Designing a minibinder against a UPF0033 domain-containing protein

A proline, just after a cysteine in a loop, marks the binding site on our target, a UPF0033 domain-containing protein. Nearby helices offer a mixture of hydrophobic and charged side chains.

Target sequence, possibly one domain of the protein: MRGLFAFRTILCQDKAMTHIIDARGHRCPVPTLKLRRYLAEQPAGTTVVLLADDPMAQIDVPHFCNQNSYLLLSTETAAEGWRFEICRAD

Starting sequence of the 75-residue binder: SSSDDMAEIVKKFPKEIQKLLDAFNEAIDNEDADEVEEAAEKLLEKAKEDGDENAIEFAEAAVSPADAFVKFLKS

Backbone model:
């Protein structure tokens, strides 16, 4: 069982152009519902970027990733919010 | 067009659901942990009572992280 988490991270792909979901200006739960609807239609390994400025996103996005077994690869502070990078490992 | 689709979905909710969602987000803005918990329960209960599939999806997505947000406020 060791290494399953490392194996899932290895499956994350970074295509030449990563899809960006711009959810700035939206409140909870819109940012994570946009993530859910997009990632549900994507194959394992898909990476997506979410832009959000809802104060709740700092809690909502990590919680969403944990509940759905998505990988939160990074969180970066931006001028007016955050840039989250998320991967569907499986 | 997909971001506009979410806003259009919310506008079609029953007015009572829209008010409860607004109250939830106002409680978040006020950083009032007790009001966040109360608003989350009311929103989910009303959405389930009405049976609107989109409203239930929104209410569950909003309520799901509410405990984590309350804990964040108290840290």
């Amino acid at each position: 069982m060791r290494g399953l988490f490392a194996f899932r991270t290895i499956l994350c792909q970074d295509k030449a152009m990563t899809h960006i979901i711009d959810a700035r200006g939206h409140r909870c739960p819109v940012p994570t519902l946009k993530l859910r609807r997009y990632l549900a239609e994507q194959p394992a390994g898909t990476t997506v970027v979410l832009l959000a400025d809802d104060p709740m996103a700092q809690i909502d996005v990590p919680h969403f990733c944990n509940q759905n077994s998505y990988l939160l690869l990074s969180t970066e502070t931006a001028a007016e919010g955050w840039r989250f990078e998320i991967c569907r490992a499986d | 067009s997909s971001s506009d689709d979410m806003a259009e979905i919310v506008k079609k909710f029953p007015k009572e659901i829209q008010k409860l969602l607004d109250a939830f987000n106002e409680a978040i803005d006020n950083e009032d942990a007790d009001e966040v918990e109360e608003a989350a329960e009311k929103l989910l209960e009303k959405a389930k009572e009405d049976g609107d599939e989109n409203a239930i999806e929104f209410a569950e997505a909003a309520v799901s992280p509410a405990d984590a947000f309350v804990k964040f406020l108290k840290s």

At the outset, the binder's helix 1 rests against the target helix bearing Leu33, Lys34 and Arg37, while helix 2 meets target Arg27, Cys28 and Met56. Binder helix 4 covers target Pro29 and Leu33 and extends to Ile59 and His63. Every structure and binding change here comes from a computational model, and none has been measured. Each variant is compared with the parent sequence, the best design up to that point.

1. What happens when S3Q lengthens a polar side chain in the binder's opening loop? Predicted binding is essentially unchanged. Ser3 has no steady partner, whereas Gln3 lies against target Ile21 and Lys34 and makes a backbone hydrogen bond to the latter. Ordering a flexible end may cost as much as these contacts return, and the parent sequence stays.

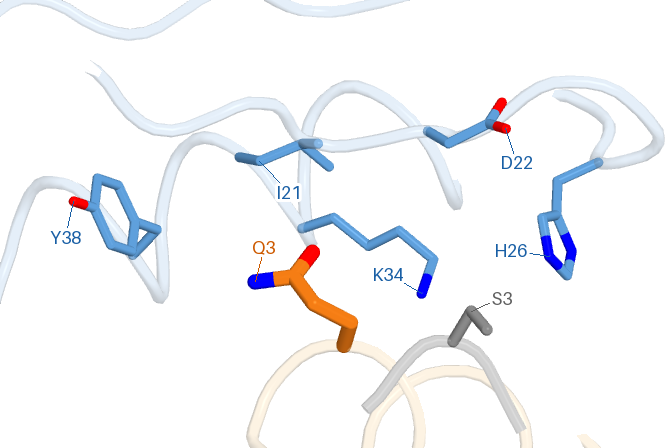
S3Q near target Ile21 and Lys34, with the old side chain in gray, the new in orange and target residues in blue. Here and below, any dashes link polar atoms that lie close in one sampled model; the text counts only contacts that most of the models share.

2. How does E57W fare, replacing an acid with a large aromatic ring in binder helix 4? It gives a predicted loss. Glu57 touches target Leu33 and forms a salt bridge with Arg37; tryptophan keeps only the leucine contact. Contacts also shift elsewhere, with binder Met6 leaving target Arg37, but the missing charge pair is a likely cause.

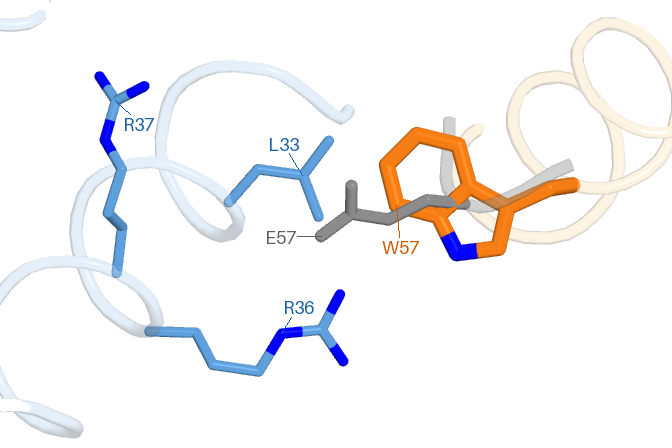
E57W beside target Leu33, Arg36 and Arg37.

3. One turn along that helix, what does A61Y do? The result is a predicted loss. The methyl group of binder Ala61 nestles against target Pro29 and Leu33. With tyrosine there, the model cannot place the binder reliably, so crowding is an inference drawn from the parent structure.

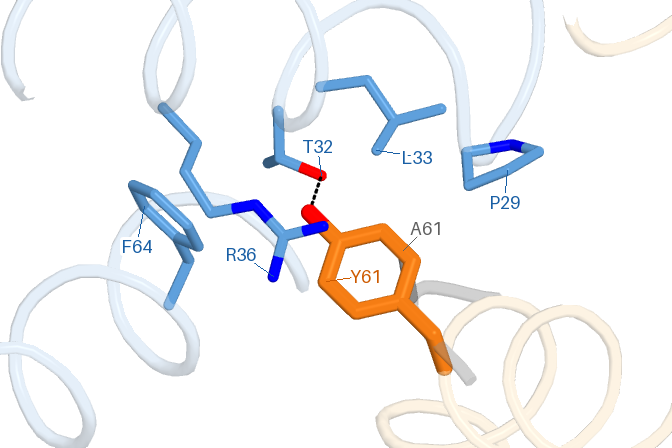
A61Y among target Pro29, Thr32, Leu33, Arg36 and Phe64.

4. And A61V, at the same position? This too brings a predicted loss. Valine keeps alanine's contact with target Pro29 but gives up Leu33, and new contacts from binder Ser3 and Leu21 do not compensate. Valine branches close to the backbone and favors helices less than alanine, so even this modest enlargement may fit poorly.

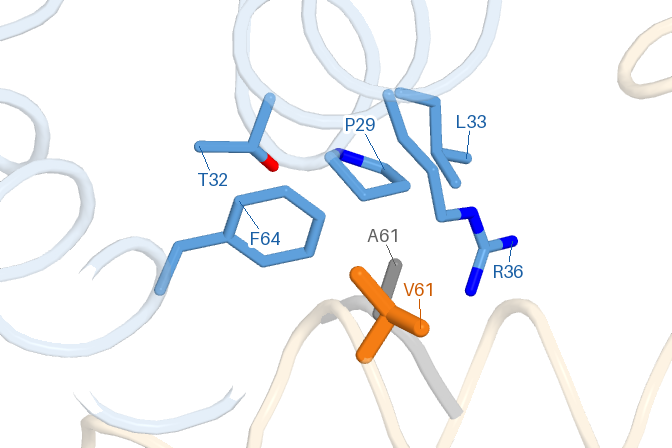
A61V with target Pro29, Leu33 and their neighbors.

5. What follows from A62Y, which puts a ring on the next residue of helix 4? A large predicted loss follows. Binder Ala62 sits directly against target Pro29, and the tyrosine variant has no dependable bound arrangement. A small side chain probably lets the helix approach the proline closely.

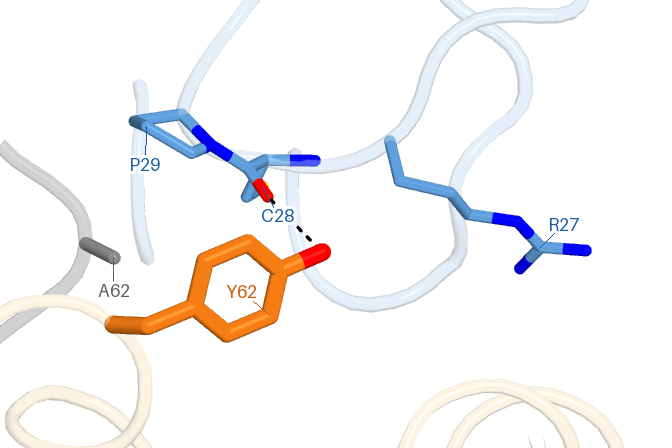
A62Y beside target Arg27, Cys28 and Pro29.

6. Over in binder helix 1, how does M6S affect binding? The predicted loss is large. Met6 stretches across target Val30, Leu33, Lys34 and Arg37; remember that lysine and arginine have hydrocarbon stems that can join hydrophobic packing. The variant's placement is uncertain, but a short, polar serine presumably cannot cover that surface.

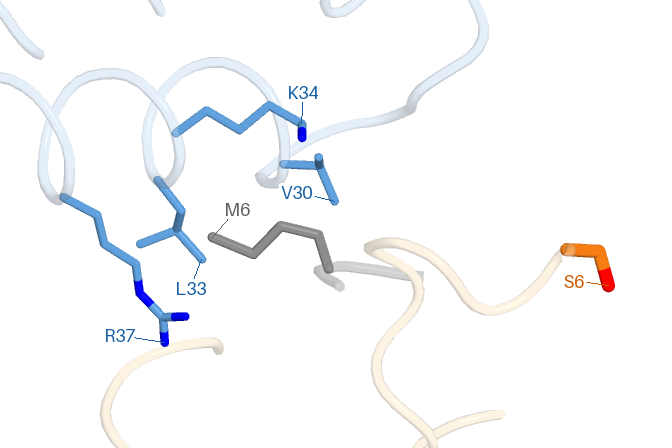
M6S, laid onto the earlier design's pose, with target Val30, Leu33, Lys34 and Arg37.

7. What if N25F exchanges an amide for a phenyl ring in binder helix 2? The model predicts a large loss. Asn25 lies against target Arg27, makes a backbone hydrogen bond to it, and also bonds to the backbone of target Cys28. No trustworthy complex emerges with phenylalanine, whose side chain cannot hydrogen-bond and may leave that backbone unsatisfied.

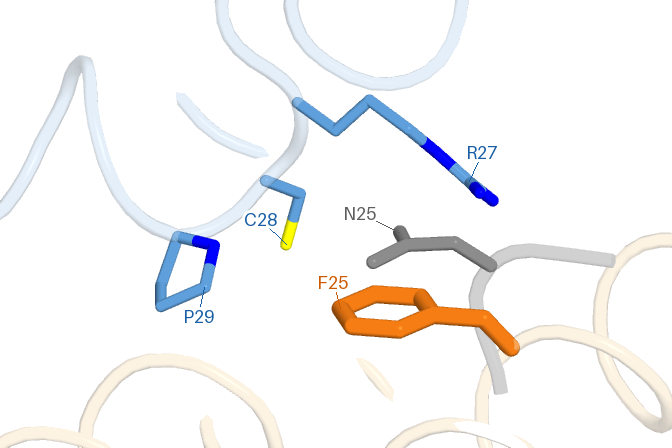
N25F next to target Arg27, Cys28 and Pro29.

8. Does I28V, which trims one carbon from a helix 2 side chain, make a difference? Predicted binding stays about level. Both isoleucine and valine reach target Met56, suggesting that either provides enough hydrophobic surface. The parent sequence keeps Ile28.

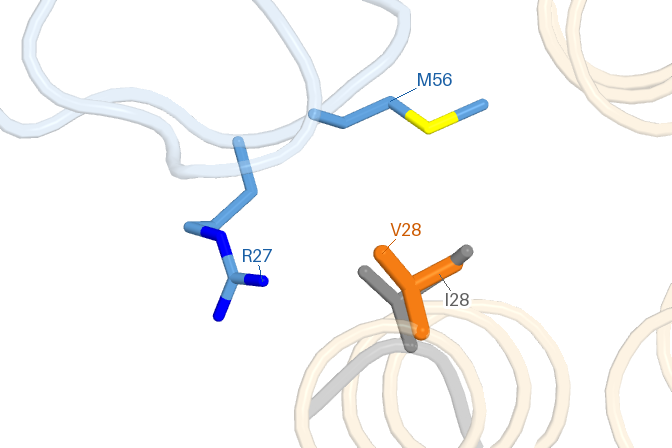
I28V with target Arg27 and Met56.

9. How does binder helix 4 take the double mutation E57Q/A61M? The pair produces a predicted loss. Glutamine lacks the charge that pairs Glu57 with target Arg37, while methionine adds bulk where Ala61 meets target Pro29 and Leu33. Either could be responsible, and the modelled complex is too uncertain to reveal the new contacts.

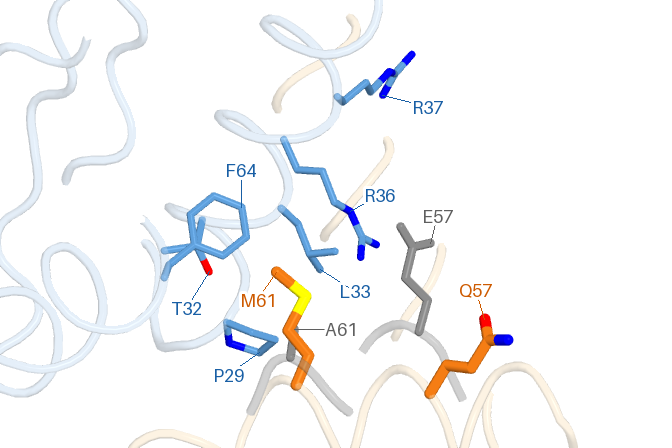
E57Q/A61M near target Pro29, Leu33, Arg36 and Arg37.

10. What comes of S2D/N25K, adding an acid to the binder's opening loop and a base to helix 2? Together they give a predicted loss. Position 2 has no steady target contact before or after. Lys25 only grazes target Arg27 and Cys28, without asparagine's hydrogen bonds, and brings positive charge near the arginine. That makes N25K the likelier cause, though it is not tested alone.

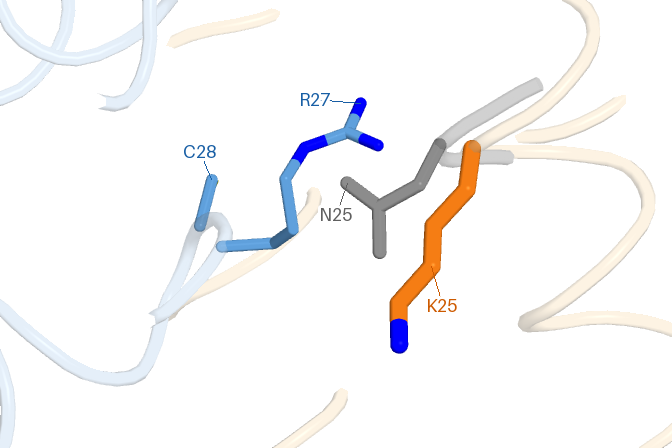
N25K beside target Arg27 and Cys28.

11. What about a lysine in helix 4, through S64K? Here the predicted loss is large. Binder Ser64 hydrogen-bonds to target His63 through both backbone and side chain. The lysine variant cannot be positioned with confidence; its long side chain plausibly disrupts a pairing that works at short range.

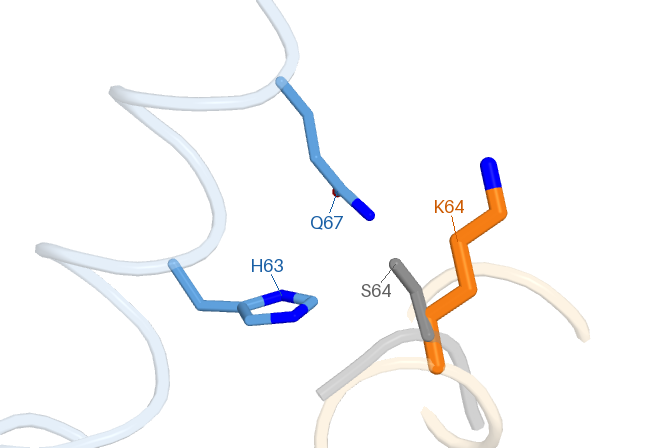
S64K with target His63 and Gln67.

12. How does the binder respond when E16D shortens an acid in helix 2? There is no appreciable predicted change. Neither glutamate nor aspartate makes lasting contact with the target, and the charge is preserved, which probably explains the indifference. The mutation is not carried forward.

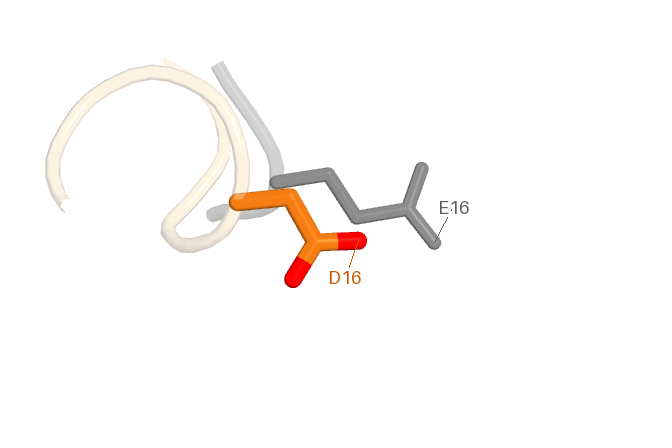
E16D, with no target residue close enough to be drawn.

13. What does A62F/F69I do, adding one ring to helix 4 and removing another? It causes a large predicted loss. In the parent sequence, Ala62 meets target Pro29 and Phe69 covers target Met56 and Ile59; the variant settles into no convincing pose. The earlier A62Y result suggests crowding at position 62, but the share due to F69I is unknown.

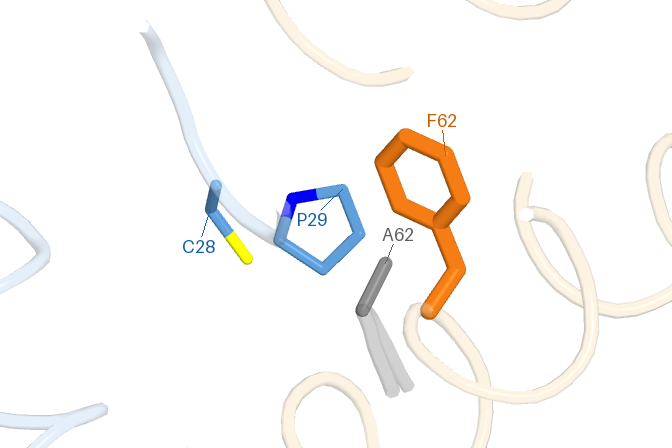
A62F beside target Cys28 and Pro29.

14. Back in helix 2, what is the effect of N25H? It yields a predicted gain. His25 still rests on target Arg27 and bonds to the Cys28 backbone, although the backbone bond to Arg27 disappears. Elsewhere, binder Phe58 picks up target Val30. Histidine may suit this spot by combining a flat packing face with a short-reach hydrogen-bonding group, a combination that phenylalanine and lysine lack. This variant becomes the parent sequence.

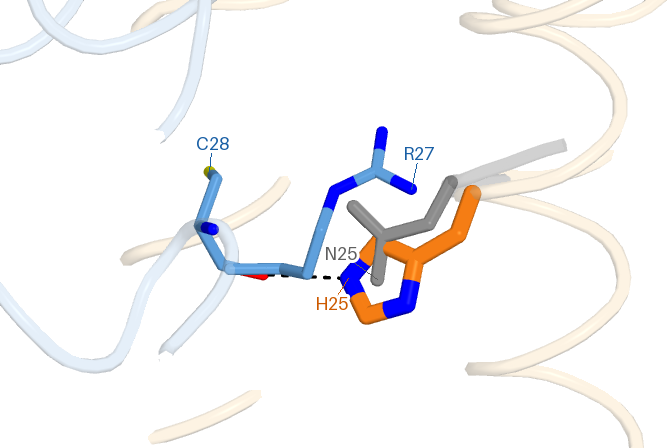
N25H next to target Arg27 and Cys28.

15. How does L21R/F72M turn out, altering binder helices 2 and 4 together? The model predicts a gain. Leu21 only brushes target Cys28 and Arg21 has no steady partner, while Met72 takes over phenylalanine's contact with target Ile59. Those local contacts explain little. Farther away, binder Asp4 and Asp5 form salt bridges with target Arg37 and Lys34, respectively, and binder Pro65 trades target Met56 for Cys28. Binder Met6 loses target Lys34, and binder Ser64 loses its backbone bond to target His63. The interface seems to resettle, with neither mutation separately creditable. Both join N25H in the parent sequence.

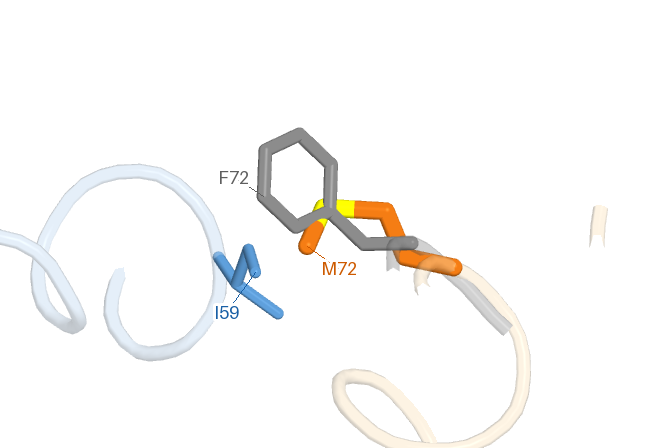
F72M beside target Ile59.

16. What happens when D5A/A7M makes the region at the start of binder helix 1 more hydrophobic? A large predicted loss results. Ala5 touches target Arg37 but cannot reproduce Asp5's salt bridge with target Lys34, and binder Asp4 loses its bridge too. Met7 finds no steady contact where Ala7 skimmed target His26 and Lys34. Lost charge pairing is a reasonable explanation, although the two mutations cannot be separated.

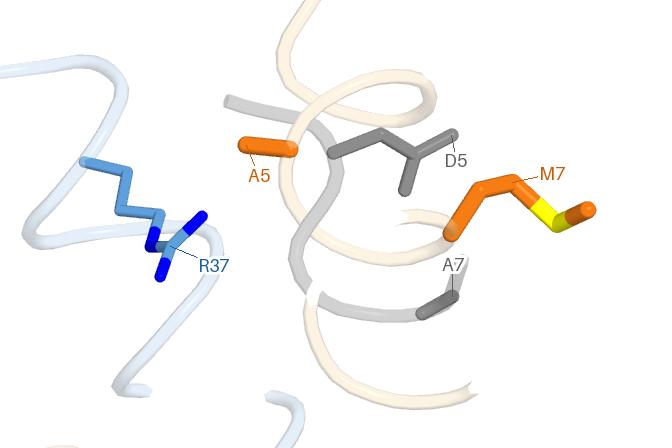
D5A/A7M near target Arg37, with the old binder laid onto the new pose.

17. What does D29Y change by placing an aromatic residue in binder helix 2? It brings a large predicted loss. Asp29 forms a salt bridge with target Arg27, whereas tyrosine holds no steady contact. An added contact between binder Pro65 and target His63 does not make up the difference, suggesting that the arginine needs its acidic partner.

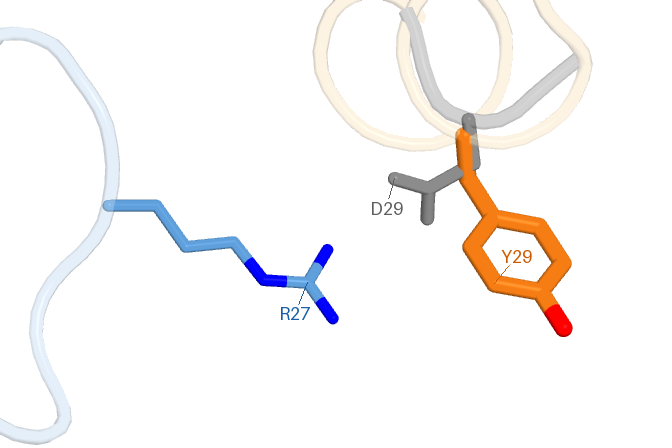
D29Y with target Arg27.

18. And what of P65L, replacing a proline within binder helix 4? The outcome is a predicted gain. Leu65 retains proline's contacts with target Cys28 and Asp60 and adds Met56. Target His63 regains its backbone bond with binder Ser64 and meets binder Ala68. Some contacts lapse, including the bridge from binder Asp4 to target Arg37. Leucine probably helps through its longer hydrophobic reach, and perhaps by restoring the backbone NH that helices use for hydrogen bonding. The mutation is kept.

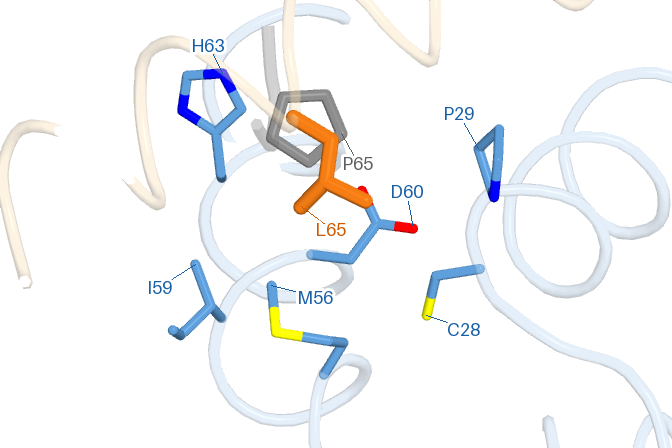
P65L among target Cys28, Pro29, Met56, Ile59, Asp60 and His63.

The best design overall carries L21R/N25H/P65L/F72M. It shows a large predicted gain over the start, with a confidently modelled interface.

Final sequence: SSSDDMAEIVKKFPKEIQKLRDAFHEAIDNEDADEVEEAAEKLLEKAKEDGDENAIEFAEAAVSLADAFVKMLKS

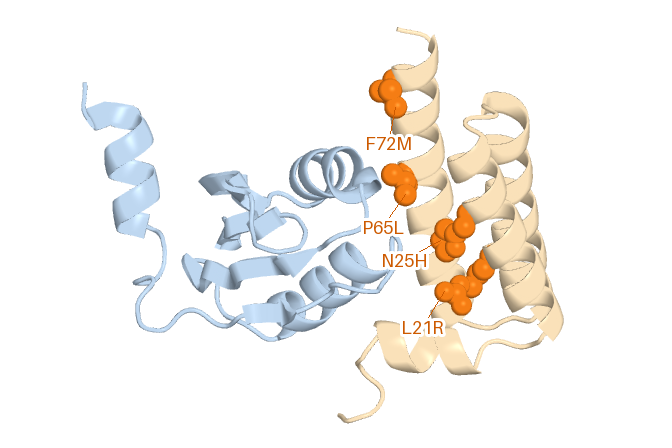
The final complex, with the target in pale blue, the binder in pale orange and side chains that differ from the start as orange spheres.

So what does this target want from a binder? Around target Pro29 and Leu33, the predictions favor a close hydrophobic fit, with small binder residues Ala61 and Ala62 beside Phe58 and the long Met6. On the patch around target Met56 and Ile59, they favor leucine over proline at binder position 65, accompanied by the hydrophobic Ile28, Phe69 and Met72. Valine serves about equally at 28, while the individual preferences at 69 and 72 remain unresolved.

The predictions also favor acids facing the target's basic residues: binder Asp29 opposite Arg27, Glu57 opposite Arg36 and Arg37, and probably Asp5 opposite Lys34. Compact hydrogen-bonding side chains complete the interface, with binder His25 at the target's Cys28 backbone and binder Ser64 at target His63 and Gln67. The changes they disfavor are enlarging the two alanines, cutting Met6 down to a small polar residue, removing paired acids, and replacing those hydrogen-bonding groups with long basic or purely hydrophobic side chains.